# Tuning a nanobody against a LytTR family protein

The target is a LytTR family DNA-binding domain-containing protein from an unclassified Nesterenkonia, possibly a single domain of it: MQKDGRTMLVDGDSIVYASAARGYSSLKLGDERVLVSFSLNELERRLQGHFFRVHRSYLVNLRYVRELVPDFRGALVLVMNDRQRSRVEVSRRHARELRRRLGV

The starting nanobody, numbered sequentially rather than by an antibody scheme, is: QVQLQESGGGLVQPGGSLRLSCAASGRDDLLNFMGWFRQAPGKGREFVASIHEISGSTDYTDSVKGRFTISRDNAKNTMYLQMNNLKPEDTATYYCARLRFLRIYGQGSRYAHWGQGTQVTVSS

Modelled complex:
């Protein structure tokens, strides 16, 4: 994958999750965020296996899911196993498939 | 097929130390944590410590912080629990586990595989 005009190799296991940005995707790599020129749809195809689309704006690495919790409104939120404990919303549309994939 | 084998339990005096080992074999792409749990007679199984298999980050229950250290040797696919300054209340059967999550809403099945347990007894 490329990063801000540089070519670099990104190990898929280093990606905690990806979020949509206008024209780009933002990758959470450990403690850092990196913009890449791939859409979430393209990332989803390239990063198969442990990556799962949980929201039109979020693609998560299921290997980094630490906790599944409801928010105040009862929506499902993933707490990621990064230092920041990033919280990623799961849309209602994606929640049923996610629960089946995770066995919950 | 995921398999877990614990070792290192025993009888020790208060203030002593033990090191538990858990050898893991087999693969499962959603079991991302290894952990130690313990169960005293007549009580439920409680969380002790965990380590994330990719990042190496760790978590501990409050009663063991500063006394217990979880670690993992990637080459041997083996997890360890170094237990120092042991107290009588640490007496329990200690179970190794591989887990999908540390916590889930509604307490779903985050405990996918368990070892058979190893006894730790802290008594004078």
């Amino acid at each position: 994958m490329q990063k801000d005009g540089r070519t670099m190799l990104v190990d898929g296991d280093s990606i905690v999750y990806a979020s949509a940005a206008r024209g780009y995707s933002s990758l959470k790599l450990g403690d850092e965020r990196v913009l890449v020129s791939f859409s979430l749809n393209e990332l989803e195809r390239r990063l198969q296996g442990h990556f799962f689309r949980v929201h039109r704006s979020y693609l998560v690495n299921l290997r980094y899911v630490r906790e599944l919790v409801p928010d105040f409104r009862g929506a499902l939120v993933l707490v990621m196993n990064d230092r920041q404990r990033s919280r990623v919303e799961v849309s209602r549309r994606h929640a049923r498939e996610l629960r089946r994939r995770l066995g919950v | 097929q995921v398999q877990l084998q614990e070792s290192g339990g025993g009888l020790v005096q208060p203030g002593g130390s033990l090191r538990l080992s858990c050898a893991a074999s087999g693969r499962d792409d959603l079991l991302n944590f290894m952990g130690w749990f313990r169960q005293a007679p007549g009580k439920g199984r409680e969380f002790v410590a965990s380590i994330h298999e990719i990042s190496g980050s760790t978590d501990y229950t409050d009663s063991v912080k500063g006394r217990f250290t979880i670690s993992r040797d990637n080459a041997k696919n083996t997890m360890y629990l170094q237990m120092n300054n042991l107290k009588p209340e640490d007496t329990a059967t200690y179970y190794c586990a591989r887990l999908r999550f540390l916590r889930i809403y509604g307490q779903g099945s985050r405990y996918a595989h368990w070892g058979q347990g190893t006894q730790v007894t802290v008594s004078s």

The site centres on the target's R66–P70 strand and the preceding L62–V65 loop, flanked by H50, N81 and the C-terminal helix. The binder's CDR3 pairs with the strand backbone, while CDR1 and CDR2 cover the neighbouring loops. All structures and binding changes here are computational predictions, not experimental observations. Each mutant is compared with the parent sequence, meaning the best design up to that point.

## 1. S55D/F101Q

This mutant is predicted to bind far more weakly and yields no reliable complex. Binder F101 normally rests against target V65, L68 and L102, a hydrophobic patch that probably suits glutamine poorly. However, S55D also adds a charge near target Y64 and N81, so either replacement could be responsible.

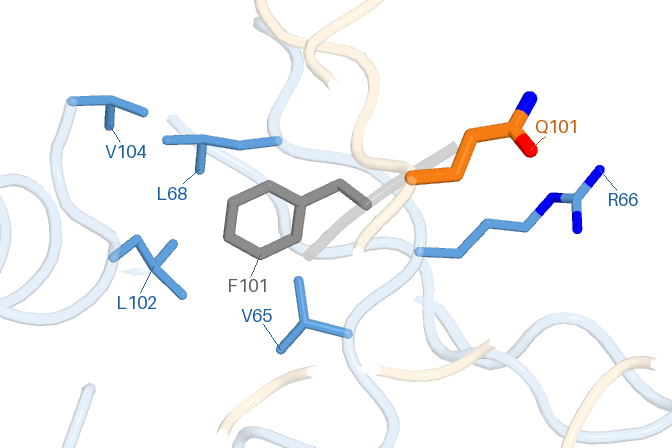
F101Q is shown near target V65, L68 and L102, with the old side chain gray, the new one orange and target residues blue. These views use one predicted model apiece and draw its polar contacts as dashes; the discussion ignores those that don't recur across predictions.

## 2. I54L/F101I

With I54L/F101I, the modelled interaction gets stronger. Binder L54 keeps target R63 and Y64 and also reaches D13, while I101 retains the hydrophobic patch and adds target E67. Both replacements stay nonpolar and may simply fit better, though their contributions cannot be separated. This becomes the parent sequence.

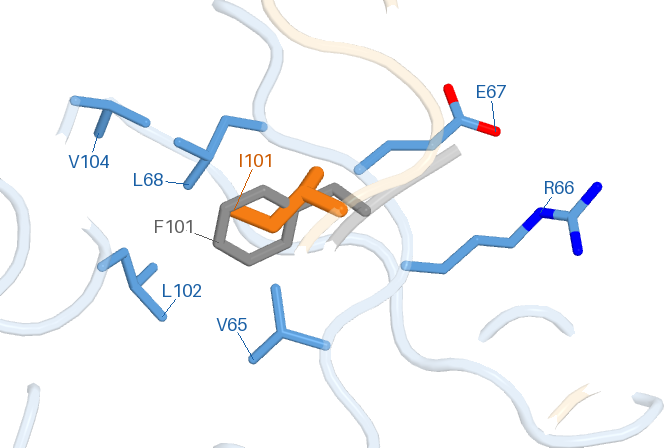
F101I is shown with target V65, E67, L68 and L102.

## 3. S57F/Y111L

The pair is predicted to be tolerated, without a gain, and is not kept. Binder F57 trades serine's hydrogen bond to target N81 for contact with N81, D82 and R83, while binder S55 picks up a bond to N81. Position 111 shifts from target G103 to V104. These exchanges may roughly cancel.

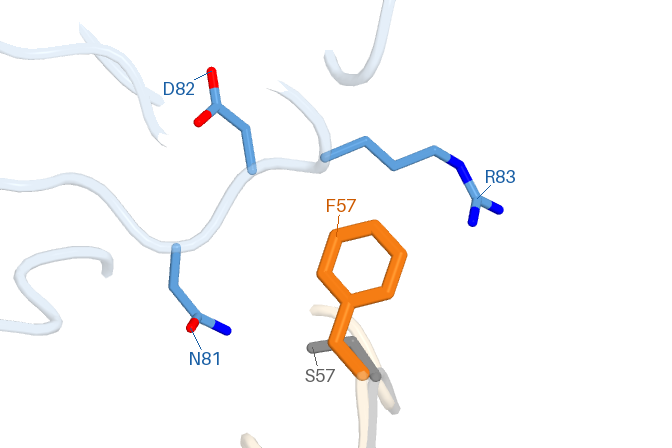
S57F is shown beside target N81, D82 and R83.

## 4. N32P/R103S

This mutant ranks about level with the parent sequence, which stays. Proline gives up the binder's hydrogen bonds to target L62 and R63, and serine loses the salt bridge to target E67. Yet S103 still pairs with the target backbone at L68 and now at R66, suggesting that its main chain matters more than its charge.

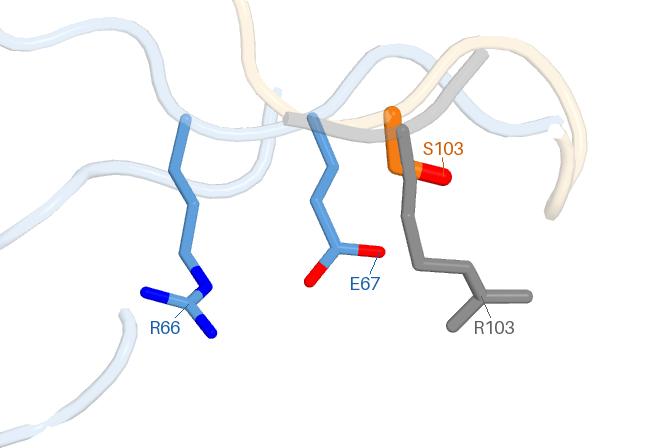
R103S is shown next to target R66 and E67.

## 5. N32D/Y105H

N32D/Y105H is predicted to be very damaging, and no dependable binding mode emerges. Binder Y105 ordinarily lies across target L68, V69, P70 and L76 and hydrogen-bonds to R99. The smaller, more polar histidine probably covers that surface poorly. Aspartate at 32 cannot donate a side-chain hydrogen bond to target L62, although proline's tolerance argues against that loss being decisive.

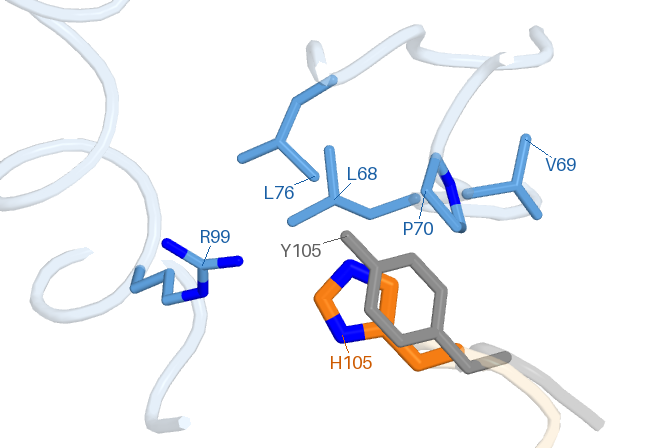
Y105H is shown with target L68, V69, P70, L76 and R99.

## 6. L54K/S55R

Here the mutant ranks far worse, with no trustworthy placement on the target. Binder L54 had nestled against target D13, R63 and Y64, while S55 only grazed Y64 and N81. Long cationic side chains near target R63 could bring both repulsion and crowding.

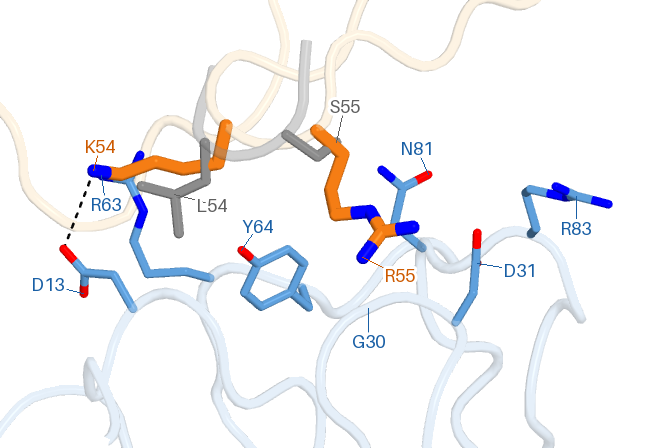
L54K and S55R are shown near target D13, R63, Y64, N81 and R83.

## 7. F33Y/S109G

This combination is predicted to bind more tightly and becomes the parent sequence. Binder Y33 preserves the ring's contacts with target R66 and N81, and now touches V65 and hydrogen-bonds to its backbone. Position 109 makes no lasting target contact as either residue. The hydroxyl is a tempting explanation, but glycine could act indirectly through CDR3's shape.

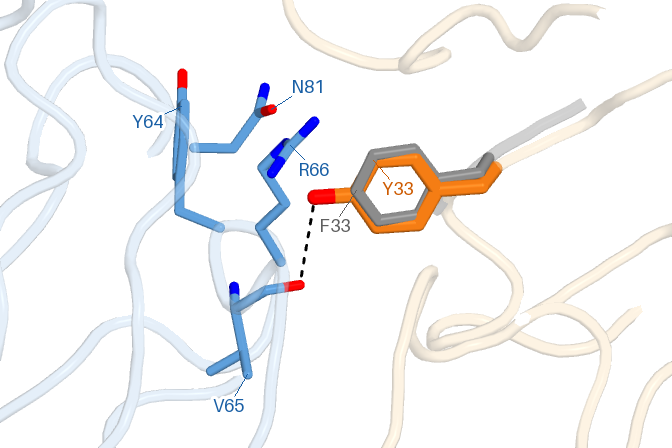
F33Y is shown among target Y64, V65, R66 and N81.

## 8. I101M/L102V

The modelled interaction gets much weaker with this pair. Binder M101 retains target V65 and L102 and gains R66, but loses E67 and L68; binder Y105 also loses side-chain contact with L68. Binder V102 keeps leucine's interactions with target R66. Poorer coverage of L68 is a plausible cause, although valine is not cleared.

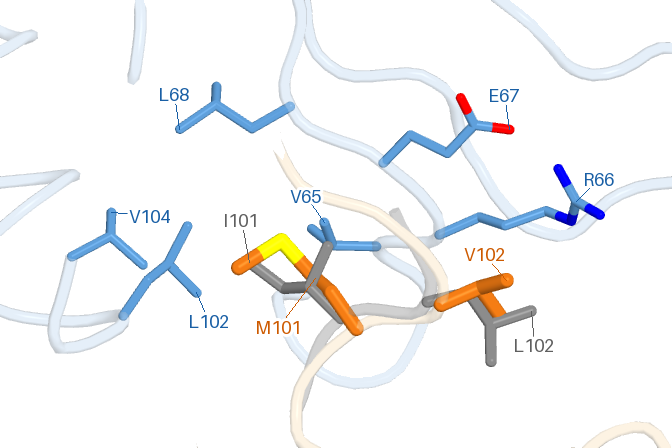
I101M and L102V are shown with target V65, R66, E67, L68 and L102.

## 9. S57G/R100K

Predicted binding is essentially unchanged, so the parent sequence stands. Glycine drops the hydrogen bond to target N81, and lysine loses arginine's bond to the backbone of target L102. Meanwhile, binder D29 gains a salt bridge to target R101 and N32 a bond to target L62, which may compensate.

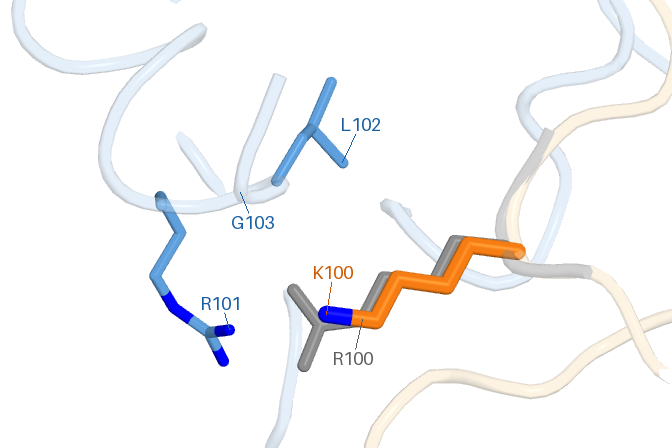
R100K is shown beside target R101, L102 and G103.

## 10. Y33F/Y111A

This mutant ranks much the same and is set aside. Binder F33 loses target V65, hydrogen bond included, but holds R66 and N81, while A111 no longer reaches target V104. Neither tyrosine seems indispensable, which cautions against crediting the earlier gain to the Y33 hydroxyl alone.

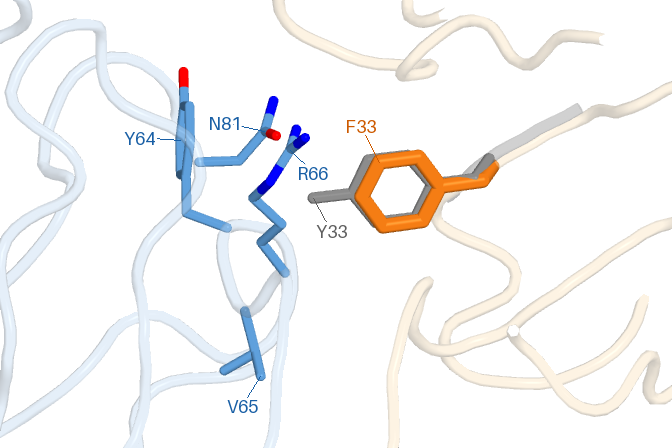
Y33F is shown with target Y64, V65, R66 and N81.

## 11. Y33D/Y105R

These replacements are predicted to be severely damaging, leaving the docking uncertain. They remove the binder's ring against target R66 and N81 and its ring over L68, V69, P70 and L76. Charged groups probably substitute poorly for those broad surfaces, even with target R66 available as a partner for aspartate.

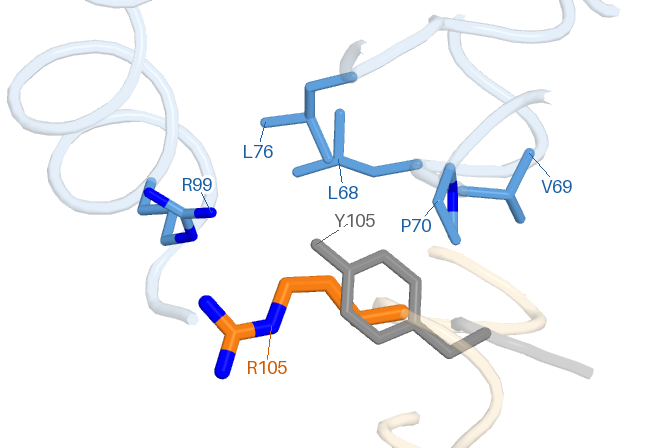
Y105R is shown near target L68, V69, P70, L76 and R99.

## 12. D29Q/I101V

D29Q/I101V is predicted to be advantageous and is carried forward. Binder Q29 touches target H50, as aspartate did. The smaller V101 keeps target V65 and L68 but releases E67 and L102. Elsewhere, binder N32 switches its hydrogen bond from target R63 to L62, and Y33 from V65 to N81. The contacts do not clearly explain the gain.

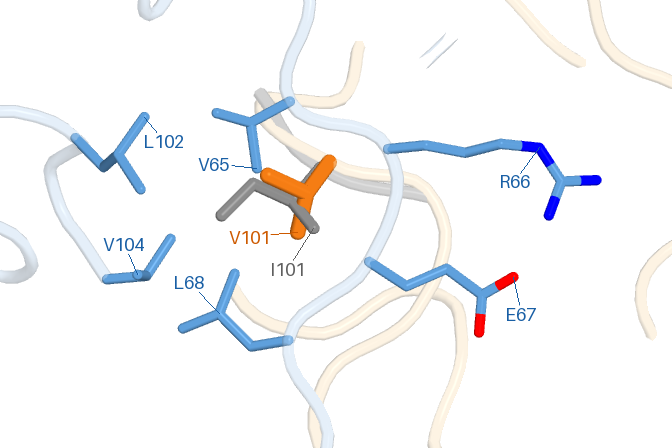
I101V is shown with target V65, E67, L68 and L102.

## 13. V101P/Y111Q

This mutant ranks far worse and cannot be placed with confidence. Binder V101 had contacted target V65 and L68, and Y111 target V104. Since position 111 has accepted leucine and alanine, proline is the likelier cause, perhaps distorting CDR3 just before it pairs with the target strand.

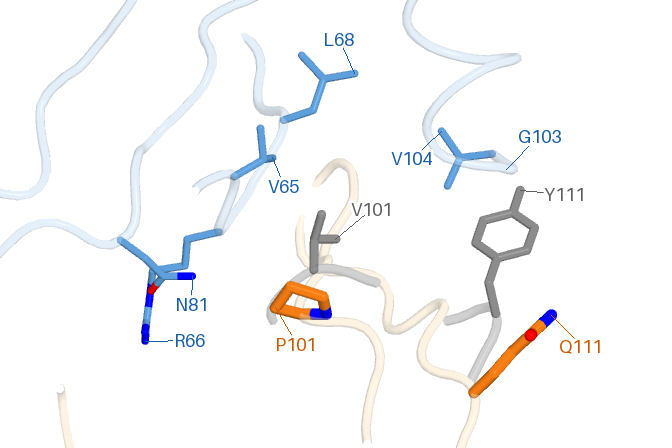
V101P and Y111Q are shown near target V65, L68 and V104.

## 14. Y33W/Y105R

Binding is predicted to be much weaker. Binder W33 keeps target R66 and N81, with its hydrogen bond moving to the V65 backbone. R105 preserves backbone pairing with target L68, but its side chain retains only P70 of the nonpolar surface and approaches the like-charged target R99. That points toward arginine, though CDR1 also loses contact with target H50.

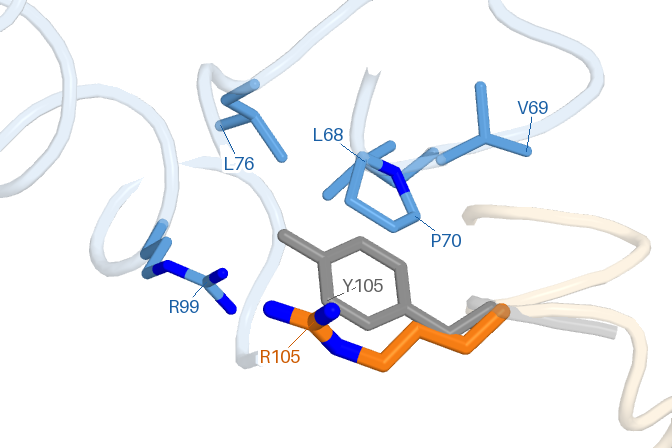
Y105R is shown with target L68, V69, P70, L76 and R99.

## 15. Y105W/Y111N

The pair is predicted to be tolerated, but does not displace the parent sequence. Binder W105 maintains backbone pairing with target L68, covers V69, P70 and L76, and adds G74 and a hydrogen bond to R99. N111 still touches target V104. A large aromatic ring apparently suffices at 105.

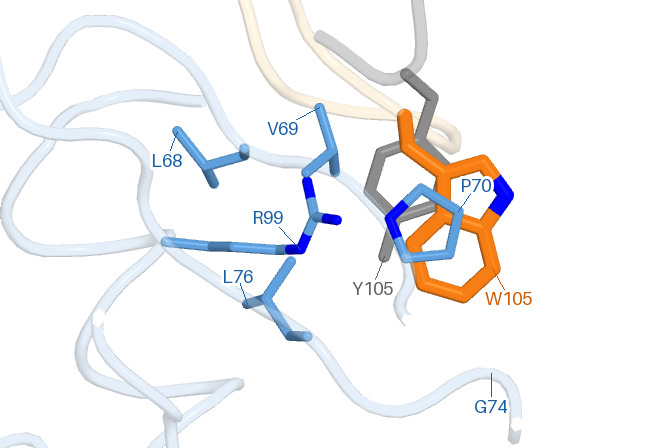
Y105W is shown against target V69, P70, G74 and L76.

## 16. L54N/R103K

The modelled interaction is about as strong as before, and the mutant is not adopted. Binder N54 loses target D13 but keeps R63 and Y64. K103 gives up the salt bridge to target E67, yet sheds the close charge repulsion with R66 and pairs with the backbone of both R66 and L68, possibly an even trade.

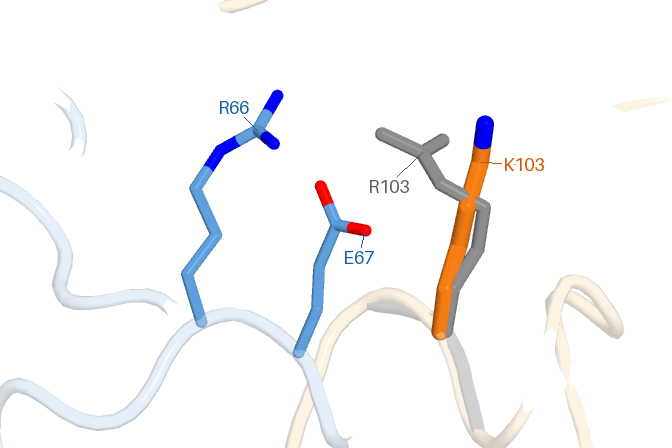
R103K is shown beside target R66 and E67.

## What the target wants

The best design is mutant 12, which carries D29Q/F33Y/I54L/F101V/S109G and ranks far better than the start, with a confidently modelled interface: QVQLQESGGGLVQPGGSLRLSCAASGRDQLLNYMGWFRQAPGKGREFVASIHELSGSTDYTDSVKGRFTISRDNAKNTMYLQMNNLKPEDTATYYCARLRVLRIYGQGGRYAHWGQGTQVTVSS

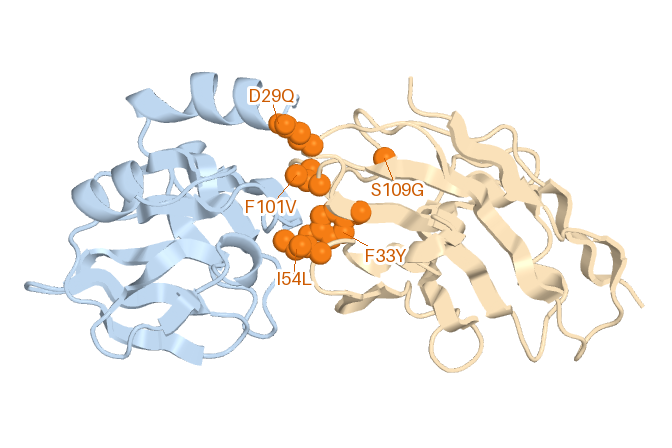
The final complex shows the target in pale blue, the binder in pale orange and side chains changed from the start as orange spheres.

The predictions favor a CDR3 whose backbone, at positions 102, 103 and 105, pairs with target R66 and L68. Around that pairing, they favor valine or isoleucine at binder 101 against target V65 and L68, and tyrosine or tryptophan at 105 over target V69, P70 and L76. Binder 33 does well with tyrosine or phenylalanine against target R66 and N81, and 54 with an uncharged side chain, such as leucine, against R63 and Y64. Binder H52 and D59 supply polar contacts but remain untested, while 57, 100, 103 and 111 accept some side-chain variation.

The predictions disfavor mutants carrying glutamine, methionine or proline at 101, histidine or arginine at 105, aspartate at 33, or charges at 54 and 55. Because replacements always come in pairs, these individual preferences remain inferences.